# Reading a minibinder interface on an AsnC family regulator

The target is an AsnC family transcriptional regulator from Pseudomonadota. Its binding site combines a β-strand available for backbone pairing with a neighbouring helix that carries both hydrophobic and acidic side chains.

Target sequence: MARSDLDRFDRRLLALVQRDAAQTADVLAGQVGLSPSAVQRRLKRLRETGVILSEIAVVDPLRVGKPNFFLAALEIERERPELIARLRQWLSAEEQIQQVYYVTGTADFVLVVVAPDVGAYDALMSRLMADNPNVRRFTTNVALGVGKRGLFVPIAD

Starting minibinder, 64 residues: MELIARMGDLSPEEQEEFLAEVDDMIELAKAVPDDPDLALGVKIEEIPLEGPDYTIKATLERKR

Predicted starting complex, target first:
């Protein structure tokens, strides 16, 4: 796919900012061998073109209420493109649904859902089933602990 | 170990109590040591019935 407009400096900057987005242009410039103004221009372009989707803080769940993480595997009834697109839109709009994957195998979608308790989880999933009758069933594995929740994407040279 | 309920058969208060029992099952599983021979998992299934009704089945099981 993207043998895109990214050069090796863009790729190095992306790797660095994925680890720590709070770094100054001066620090990044020293690491990649560019001027600070060149770094600023490149990061601005990467944001404006959507290569950098967002810049967010990663919060430790254990420090903010210790919510549970539920791994749901959804099975759908019909492989109709319009129904699948509608489901994807529904899922993407829900803040509690942190990740959505359209997968191969016995399940069709795998979700990572955060909720404080089973009651909150049930309420969300009941709305999902009510609004999306093309979802036949789902099963859930509850995460007993969180080892690592990363968003880092390795970037090839 | 299994907890199972047809949610339409329960009052709202009974539903809250059942869901709290499933929360207790999750806490029990978290408290067991992270030893492969002792580890427990929690699996939850929601099975739709007619209309808005559904069954919740929560299973505490060995991971192996």
């Amino acid at each position: 796919m993207a043998r895109s407009d990214l050069d090796r400096f863009d790729r190095r900057l992306l790797a660095l900012v994925q680890r720590d987005a709070a770094q100054t242009a001066d620090v990044l410039a020293g690491q990649v061998g560019l001027s600070p103004s060149a770094v600023q221009r490149r990061l601005k372009r990467l944001r404006e073109t959507g290569v950098i989707l967002s810049e967010i803080a990663v919060v430790d769940p254990l420090r903010v209420g210790k919510p549970n993480f539920f791994l749901a595997a959804l099975e759908i009834e019909r492989e109709r493109p319009e129904l699948i697109a509608r489901l994807r839109q529904w899922l993407s709009a829900e803040e509690q649904i942190q990740q959505v994957y359209y997968v191969t195998g016995t399940a069709d979608f795998v979700l990572v859902v955060v909720a404080p308790d089973v009651g909150a989880y049930d309420a969300l999933m009941s709305r999902l089933m009510a609004d999306n009758p093309n979802v036949r069933r789902f099963t859930t594995n509850v995460a007993l602990g969180v080892g690592k929740r990363g968003l880092f994407v390795p970037i090839a040279d | 170990m299994e907890l199972i309920a047809r949610m339409g058969d329960l009052s709202p208060e009974e539903q809250e109590e059942f869901l709290a029992e499933v929360d207790d099952m999750i806490e029990l599983a978290k408290a067991v040591p992270d030893d492969p021979d002792l580890a427990l998992g929690v699996k939850i299934e929601e099975i739709p019935l007619e209309g808005p009704d559904y069954t919740i089945k929560a299973t505490l099981e060995r991971k192996r």

Every structure and binding outcome here is a computational prediction, not a measurement.

At the start, the binder's second strand pairs with the target's Thr140 and Val142, while its first helix lies across the target's Val118, Val142 and Leu144. This design is the initial running best. All replacements are in the binder, and residues numbered 68 or higher belong to the target.

## Trial 1: Val42Thr/Lys43Leu

In the second strand, Val42 pairs its backbone with the target's Val142 and rests against it, while Lys43 lies on Thr139. When Val42Thr/Lys43Leu is introduced into the running best, predicted binding declines.

No reliable bound arrangement emerges. Threonine keeps valine's shape but brings a hydroxyl to a hydrophobic contact, a plausible cost that cannot be separated from that of Leu43.

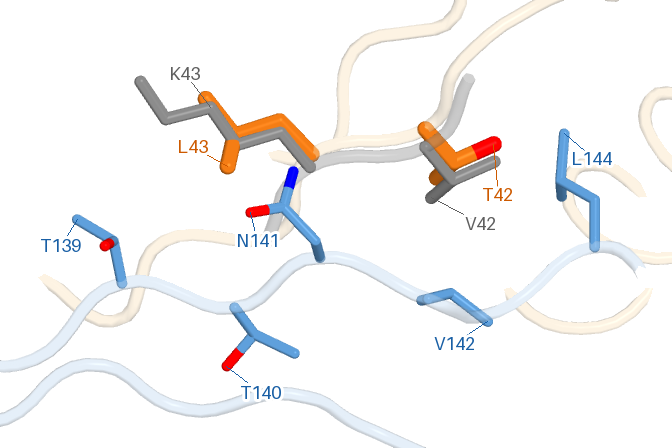
Val42Thr/Lys43Leu beside target Thr139 and Val142, with old side chains gray, new ones orange and target residues blue. The close-ups each come from a single predicted structure, whose polar contacts are dashed; the text goes by what most predictions agree on, which may be fewer bonds.

## Trial 2: Val22Glu/Ala29Gly

In the first helix, Val22 sits against the target's Val118, and Ala29 grazes Leu144. The binder bearing Val22Glu/Ala29Gly is predicted to stick far worse than the running best.

Its placement becomes uncertain. Glutamate would press a charge against a hydrophobic side chain, and glycine could loosen the helix.

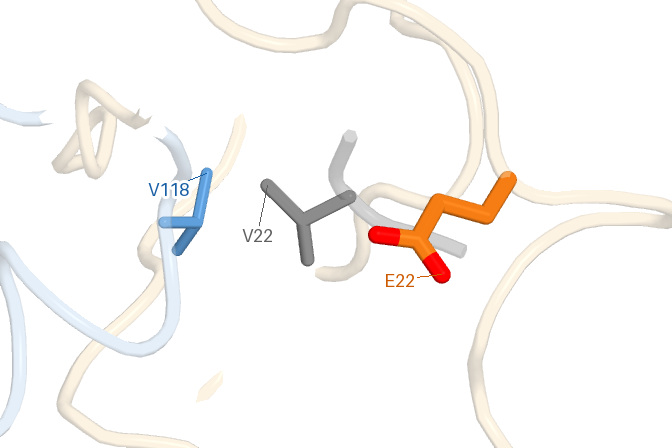
Val22Glu near target Val118, with the variant laid onto the earlier design's pose.

## Trial 3: Lys43Arg

Lys43 lies against the target's Thr139. As for Lys43Arg, the binder ends up with about the same predicted binding, and lysine stays.

Arginine only brushes Thr140 and Asn141. Both side chains are long and positive, which probably makes them interchangeable here.

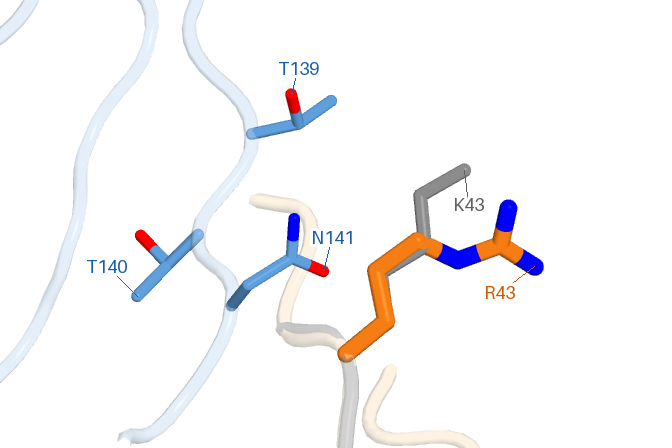
Lys43Arg beside target Thr139, Thr140 and Asn141.

## Trial 4: Asp23Tyr

Asp23, in the first helix, touches the target's Asp117 and Val118 and hydrogen-bonds to the Val118 backbone. With Asp23Tyr in place, the binder is predicted to fall far short of the running best.

The complex has no dependable geometry. Tyrosine removes a like-charge pairing with Asp117, but the short side chain's hydrogen bond probably matters more, and the ring may not fit.

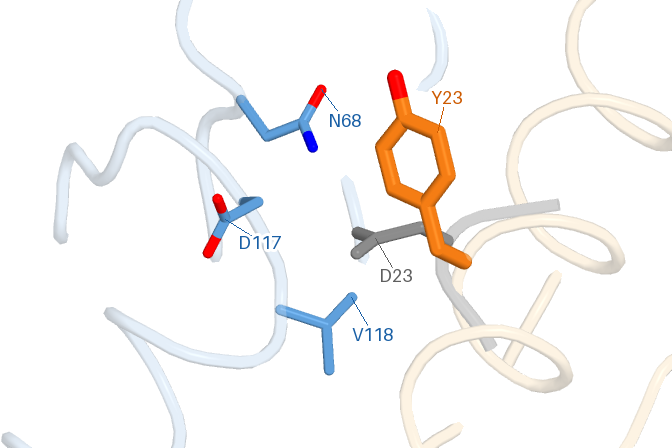
Asp23Tyr among target Asn68, Asp117 and Val118.

## Trial 5: Gly41Leu/Pro48Tyr

Along the second strand, Gly41 skims the target's Leu144 and Pro48 rests on Met129. For Gly41Leu/Pro48Tyr, computed binding deteriorates relative to the running best.

The binder cannot be placed with confidence. Both replacements add bulk and alter backbone preferences, so either might disturb the strand.

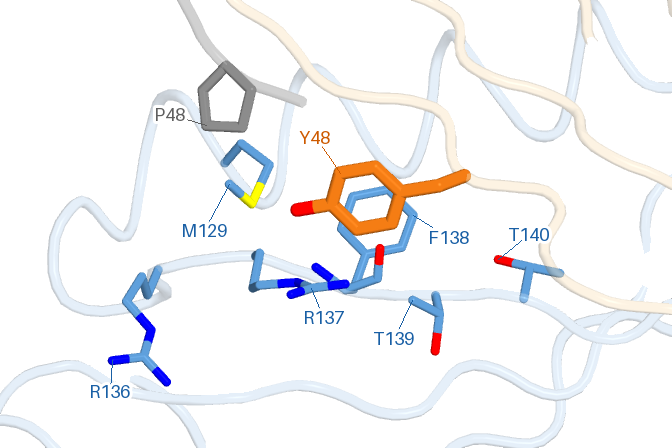
Pro48Tyr near target Met129 and Arg136 through Thr140, with the variant laid onto the earlier design's pose.

## Trial 6: Lys30Leu/Leu38Arg

Lys30, in the first helix, hydrogen-bonds to the target's Asn68 and lies along Leu144; the loop residue Leu38 has no lasting target contact. When Lys30Leu/Leu38Arg enters the running best, predicted binding declines.

No clear binding mode results. Leucine cannot supply the hydrogen bond to Asn68, although Arg38 may also contribute to the loss.

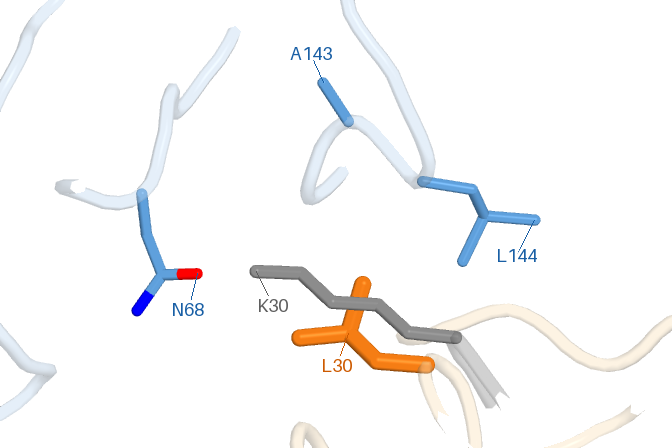
Lys30Leu beside target Asn68, Ala143 and Leu144.

## Trial 7: Pro33Lys/Pro52Asn

Both prolines sit in binder loops, and neither touches the target consistently. The binder bearing Pro33Lys/Pro52Asn is predicted to stick far better, and it becomes the running best.

Lys33 now reaches the target's Leu144, and Asn52 meets Ala130. Elsewhere, the binder's Glu46 gains backbone pairing with Phe138 and its Leu19 settles against Val118 and Asp122, though its Tyr54 loses a hydrogen bond to Ser126. Removing the prolines may let the binder seat more fully, but neither replacement can take the credit alone.

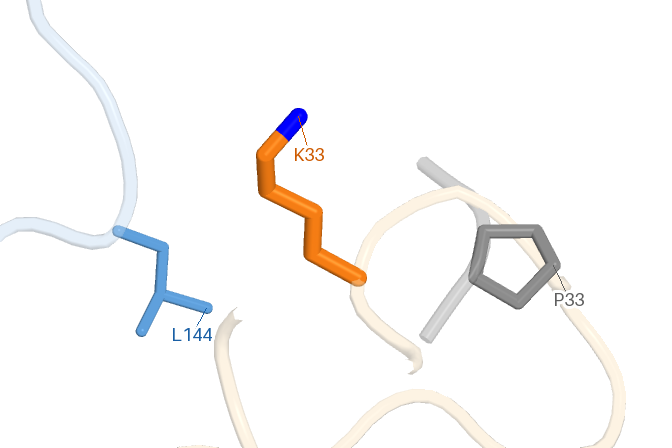
Pro33Lys beside target Leu144.

## Trial 8: Lys33Val/Val42Leu

Lys33 touches the target's Leu144, and Val42 pairs with Val142. As for Lys33Val/Val42Leu, the binder ends up binding far worse in the prediction.

Both new side chains keep their partners, but position 42 loses its backbone hydrogen bond, and the binder's Leu19 leaves Val118. Leucine favors strands less than valine does and may upset the pairing, though Val33 could share the blame.

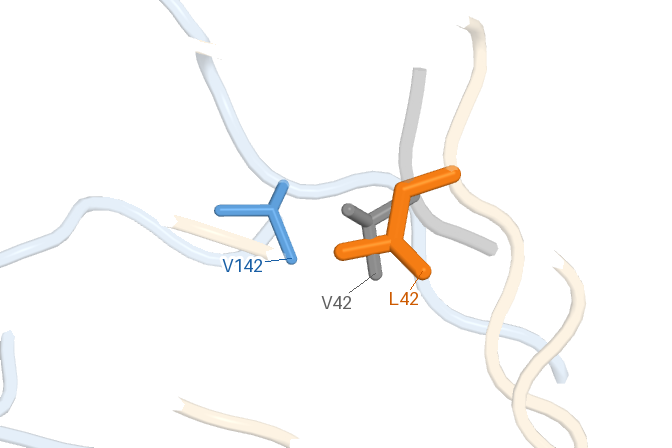
Val42Leu beside target Val142.

## Trial 9: Val22Ile

Val22 contacts the target's Val118 from the first helix. With Val22Ile in place, the binder is expected to outbind the running best, and the replacement is carried forward.

Isoleucine touches the same residue. Its extra carbon probably fills the space more snugly, and it also suits a helix somewhat better.

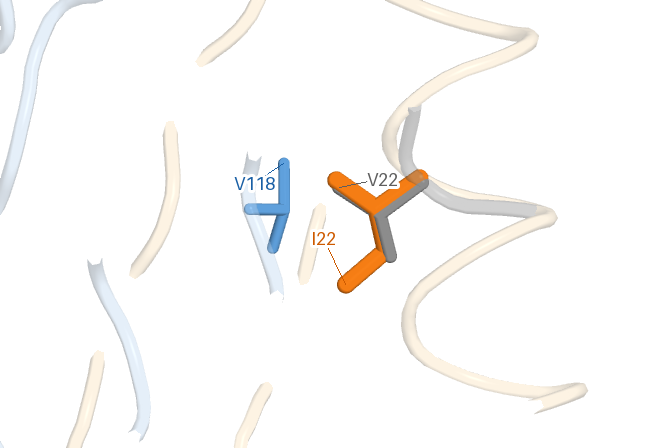
Val22Ile beside target Val118.

## Trial 10: Lys43Arg

Lys43 still lies on the target's Thr139. For Lys43Arg in this newer background, predicted binding is essentially unchanged, so the running best keeps lysine.

Arginine retains the Thr139 contact. The binder's Glu45 gains a salt bridge to Arg137 while its Ile47 loses contact with that residue, perhaps an even trade.

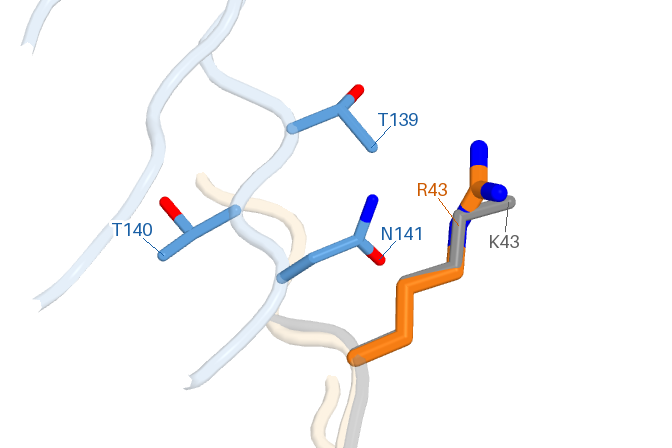
Lys43Arg alongside target Thr139, Thr140 and Asn141.

## Trial 11: Ala29Leu/Ile44Asn

Ala29 just reaches the target's Leu144; Ile44, in the second strand, pairs with Thr140 and leans on Val142. When Ala29Leu/Ile44Asn is introduced, predicted binding declines sharply.

No trustworthy complex forms in the model. Asparagine is polar and a poor strand former, so it probably weakens both roles of Ile44, while Leu29 may add crowding.

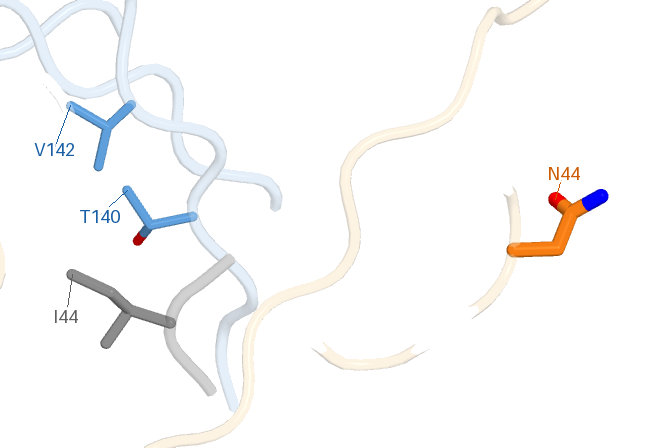
Ile44Asn near target Thr140 and Val142, with the variant laid onto the earlier design's pose.

## Trial 12: Ile22Lys

Ile22 rests against the target's Val118. The binder bearing Ile22Lys is predicted to stick far worse than the running best.

Its position on the target is unresolved. Together with the earlier glutamate variant, this suggests that Val118 needs a hydrophobic partner and accepts charge of either sign poorly.

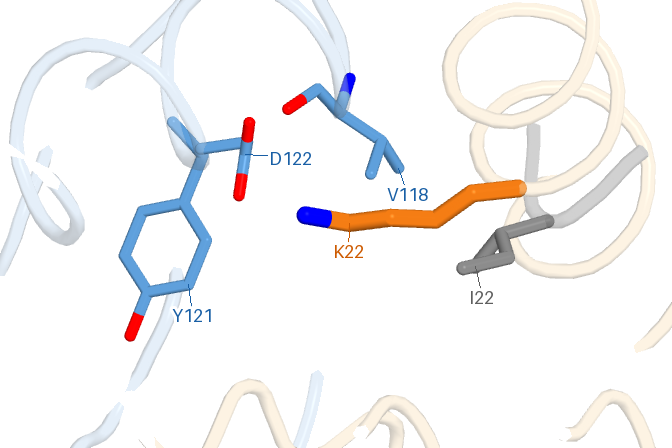
Ile22Lys near target Val118, Tyr121 and Asp122, with the variant laid onto the earlier design's pose.

## Trial 13: Asp23Val/Glu46Trp

Asp23 hydrogen-bonds to the target's Val118 backbone; Glu46 pairs with and touches Phe138, close to the like-charged Asp122. As for Asp23Val/Glu46Trp, the binder ends up with far weaker predicted binding.

Trp46 keeps the pairing, contacts Tyr121, Met125, Met129 and Phe138, and hydrogen-bonds to Asp122. However, Val23 loses the hydrogen bond and scarcely reaches Val118. The binder's Leu19 also leaves Val118 and Gly119, and its Ile47 leaves Arg137. A loosened helix may outweigh whatever tryptophan adds.

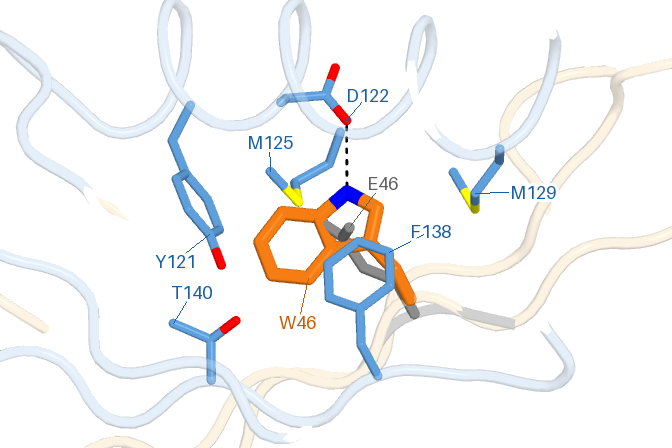
Glu46Trp among target Tyr121, Asp122, Met125, Met129 and Phe138.

## Trial 14: Val42His

Val42 both pairs with and presses against the target's Val142. With Val42His in place, the binder is predicted to underperform the running best by a wide margin.

No convincing bound structure remains. Variants with threonine, leucine and histidine here all fare worse, suggesting a need for a side chain that is both β-branched and nonpolar.

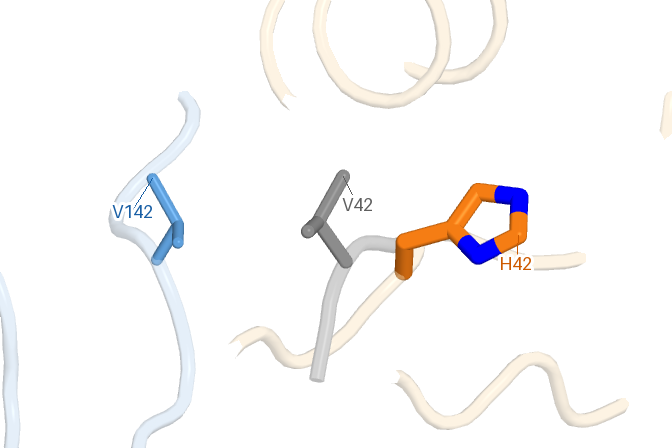
Val42His near target Val142, with the variant laid onto the earlier design's pose.

## Trial 15: Lys43Arg/Glu46Gln

Lys43 contacts the target's Thr139, while Glu46 sits on Phe138 near Asp122. For Lys43Arg/Glu46Gln, computed binding improves, and both replacements join the running best.

Gln46 keeps its Phe138 contacts, hydrogen-bonds to Asp122 and touches Met125 and Met129. Arg43 stays on Thr139, and the salt bridge from the binder's Glu45 to Arg137 returns. Since Lys43Arg alone makes little difference in this background, the gain probably comes from glutamine turning a repulsion into a hydrogen bond.

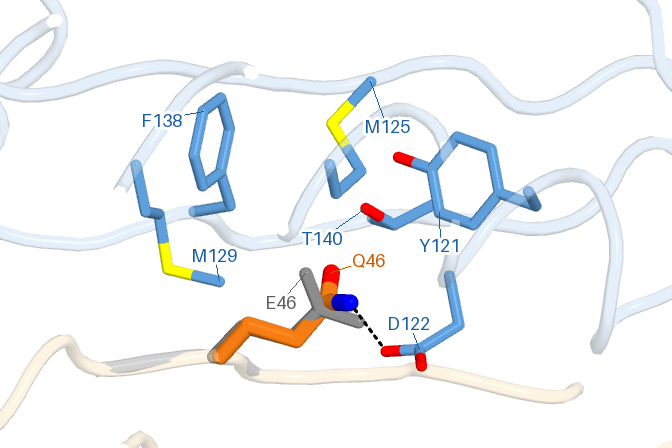
Glu46Gln among target Asp122, Met125, Met129 and Phe138.

## Trial 16: Glu21Leu/Gln46Tyr

Glu21, in the first helix, has no persistent target contact; Gln46 engages Asp122, Met125, Met129 and Phe138. When Glu21Leu/Gln46Tyr is introduced, predicted binding holds steady, and the running best is retained.

Leu21 likewise stays off the target. Tyr46 keeps glutamine's interactions and adds Tyr121, while the binder's Pro48 loses contact with Val135. A ring apparently fits here, which casts more suspicion on Asp23Val in trial 13.

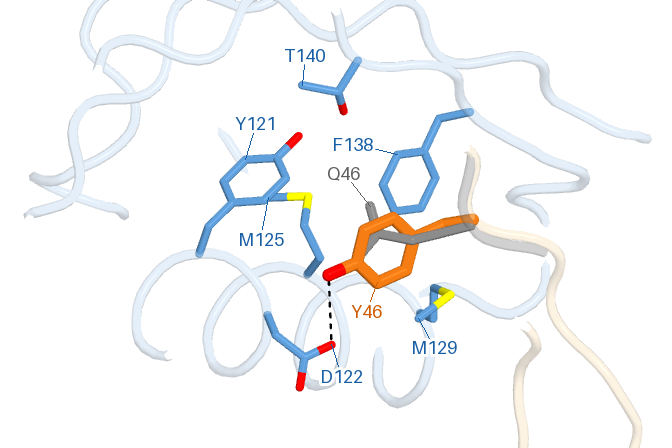
Gln46Tyr among target Tyr121, Asp122, Met125, Met129 and Phe138.

## Trial 17: Ile44Trp

Ile44 pairs with the target's Thr140 and sits against Val142. The binder bearing Ile44Trp is predicted to stick far worse than the running best.

Tryptophan preserves those contacts and reaches Phe70, Val118 and Tyr121. The binder's Glu45 picks up Thr139, but its Leu19, Asp23 and Arg43 lose packing against Gly119, Asp117 and Thr139, respectively. The large ring probably wedges the surrounding interface apart.

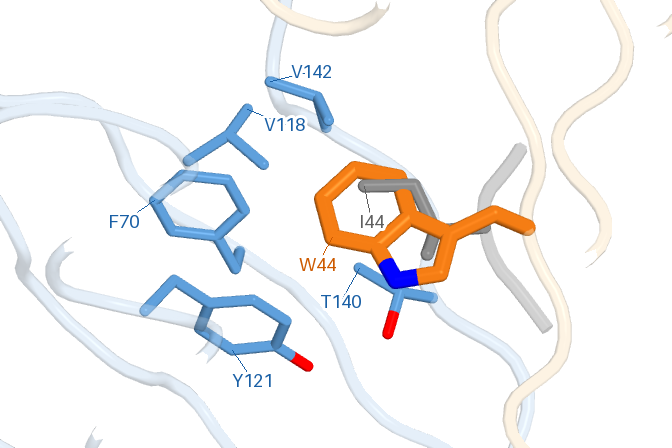
Ile44Trp among target Phe70, Val118, Tyr121, Thr140 and Val142.

## The resulting design and what the target wants

The overall best comes from trial 15 and carries Val22Ile/Pro33Lys/Lys43Arg/Glu46Gln/Pro52Asn. It is predicted to bind far better than the start, with a confidently modelled interface.

Final sequence: MELIARMGDLSPEEQEEFLAEIDDMIELAKAVKDDPDLALGVRIEQIPLEGNDYTIKATLERKR

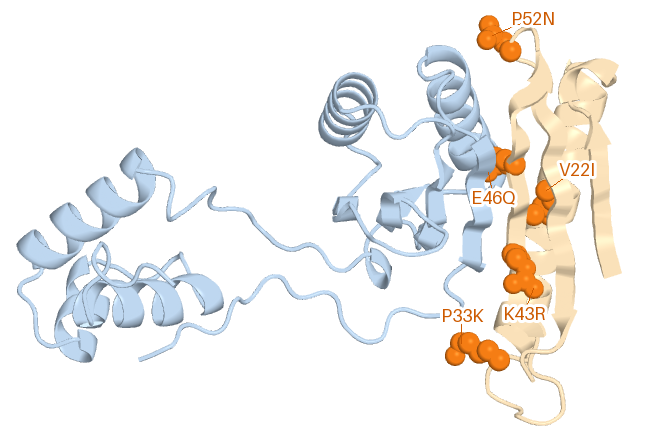
The whole final complex, with the target pale blue, the binder pale orange and side chains that differ from the start as orange spheres.

The predictions favor a binder strand whose positions 42, 44 and 46 pair with the target's Val142, Thr140 and Phe138. Positions 42 and 44 do best with compact, β-branched hydrophobic residues, valine and isoleucine respectively. Position 46 suits a neutral hydrogen-bond donor, such as glutamine or tyrosine, that meets Asp122 while lying against Met125 and Met129. Position 43 accepts lysine or arginine.

On the binder's helix, they favor isoleucine at 22 against Val118, aspartate at 23 for the Val118 backbone, and probably lysine at 30 for Asn68. In the loops, Lys33 and Asn52 together are much preferred to the prolines.

The changes to avoid are charge at 22, loss of the hydrogen bond at 23, polar or larger residues at 42, and excess bulk or, probably, polarity at 44. Extra contacts from a large side chain are not expected to help when the helix loses its seat.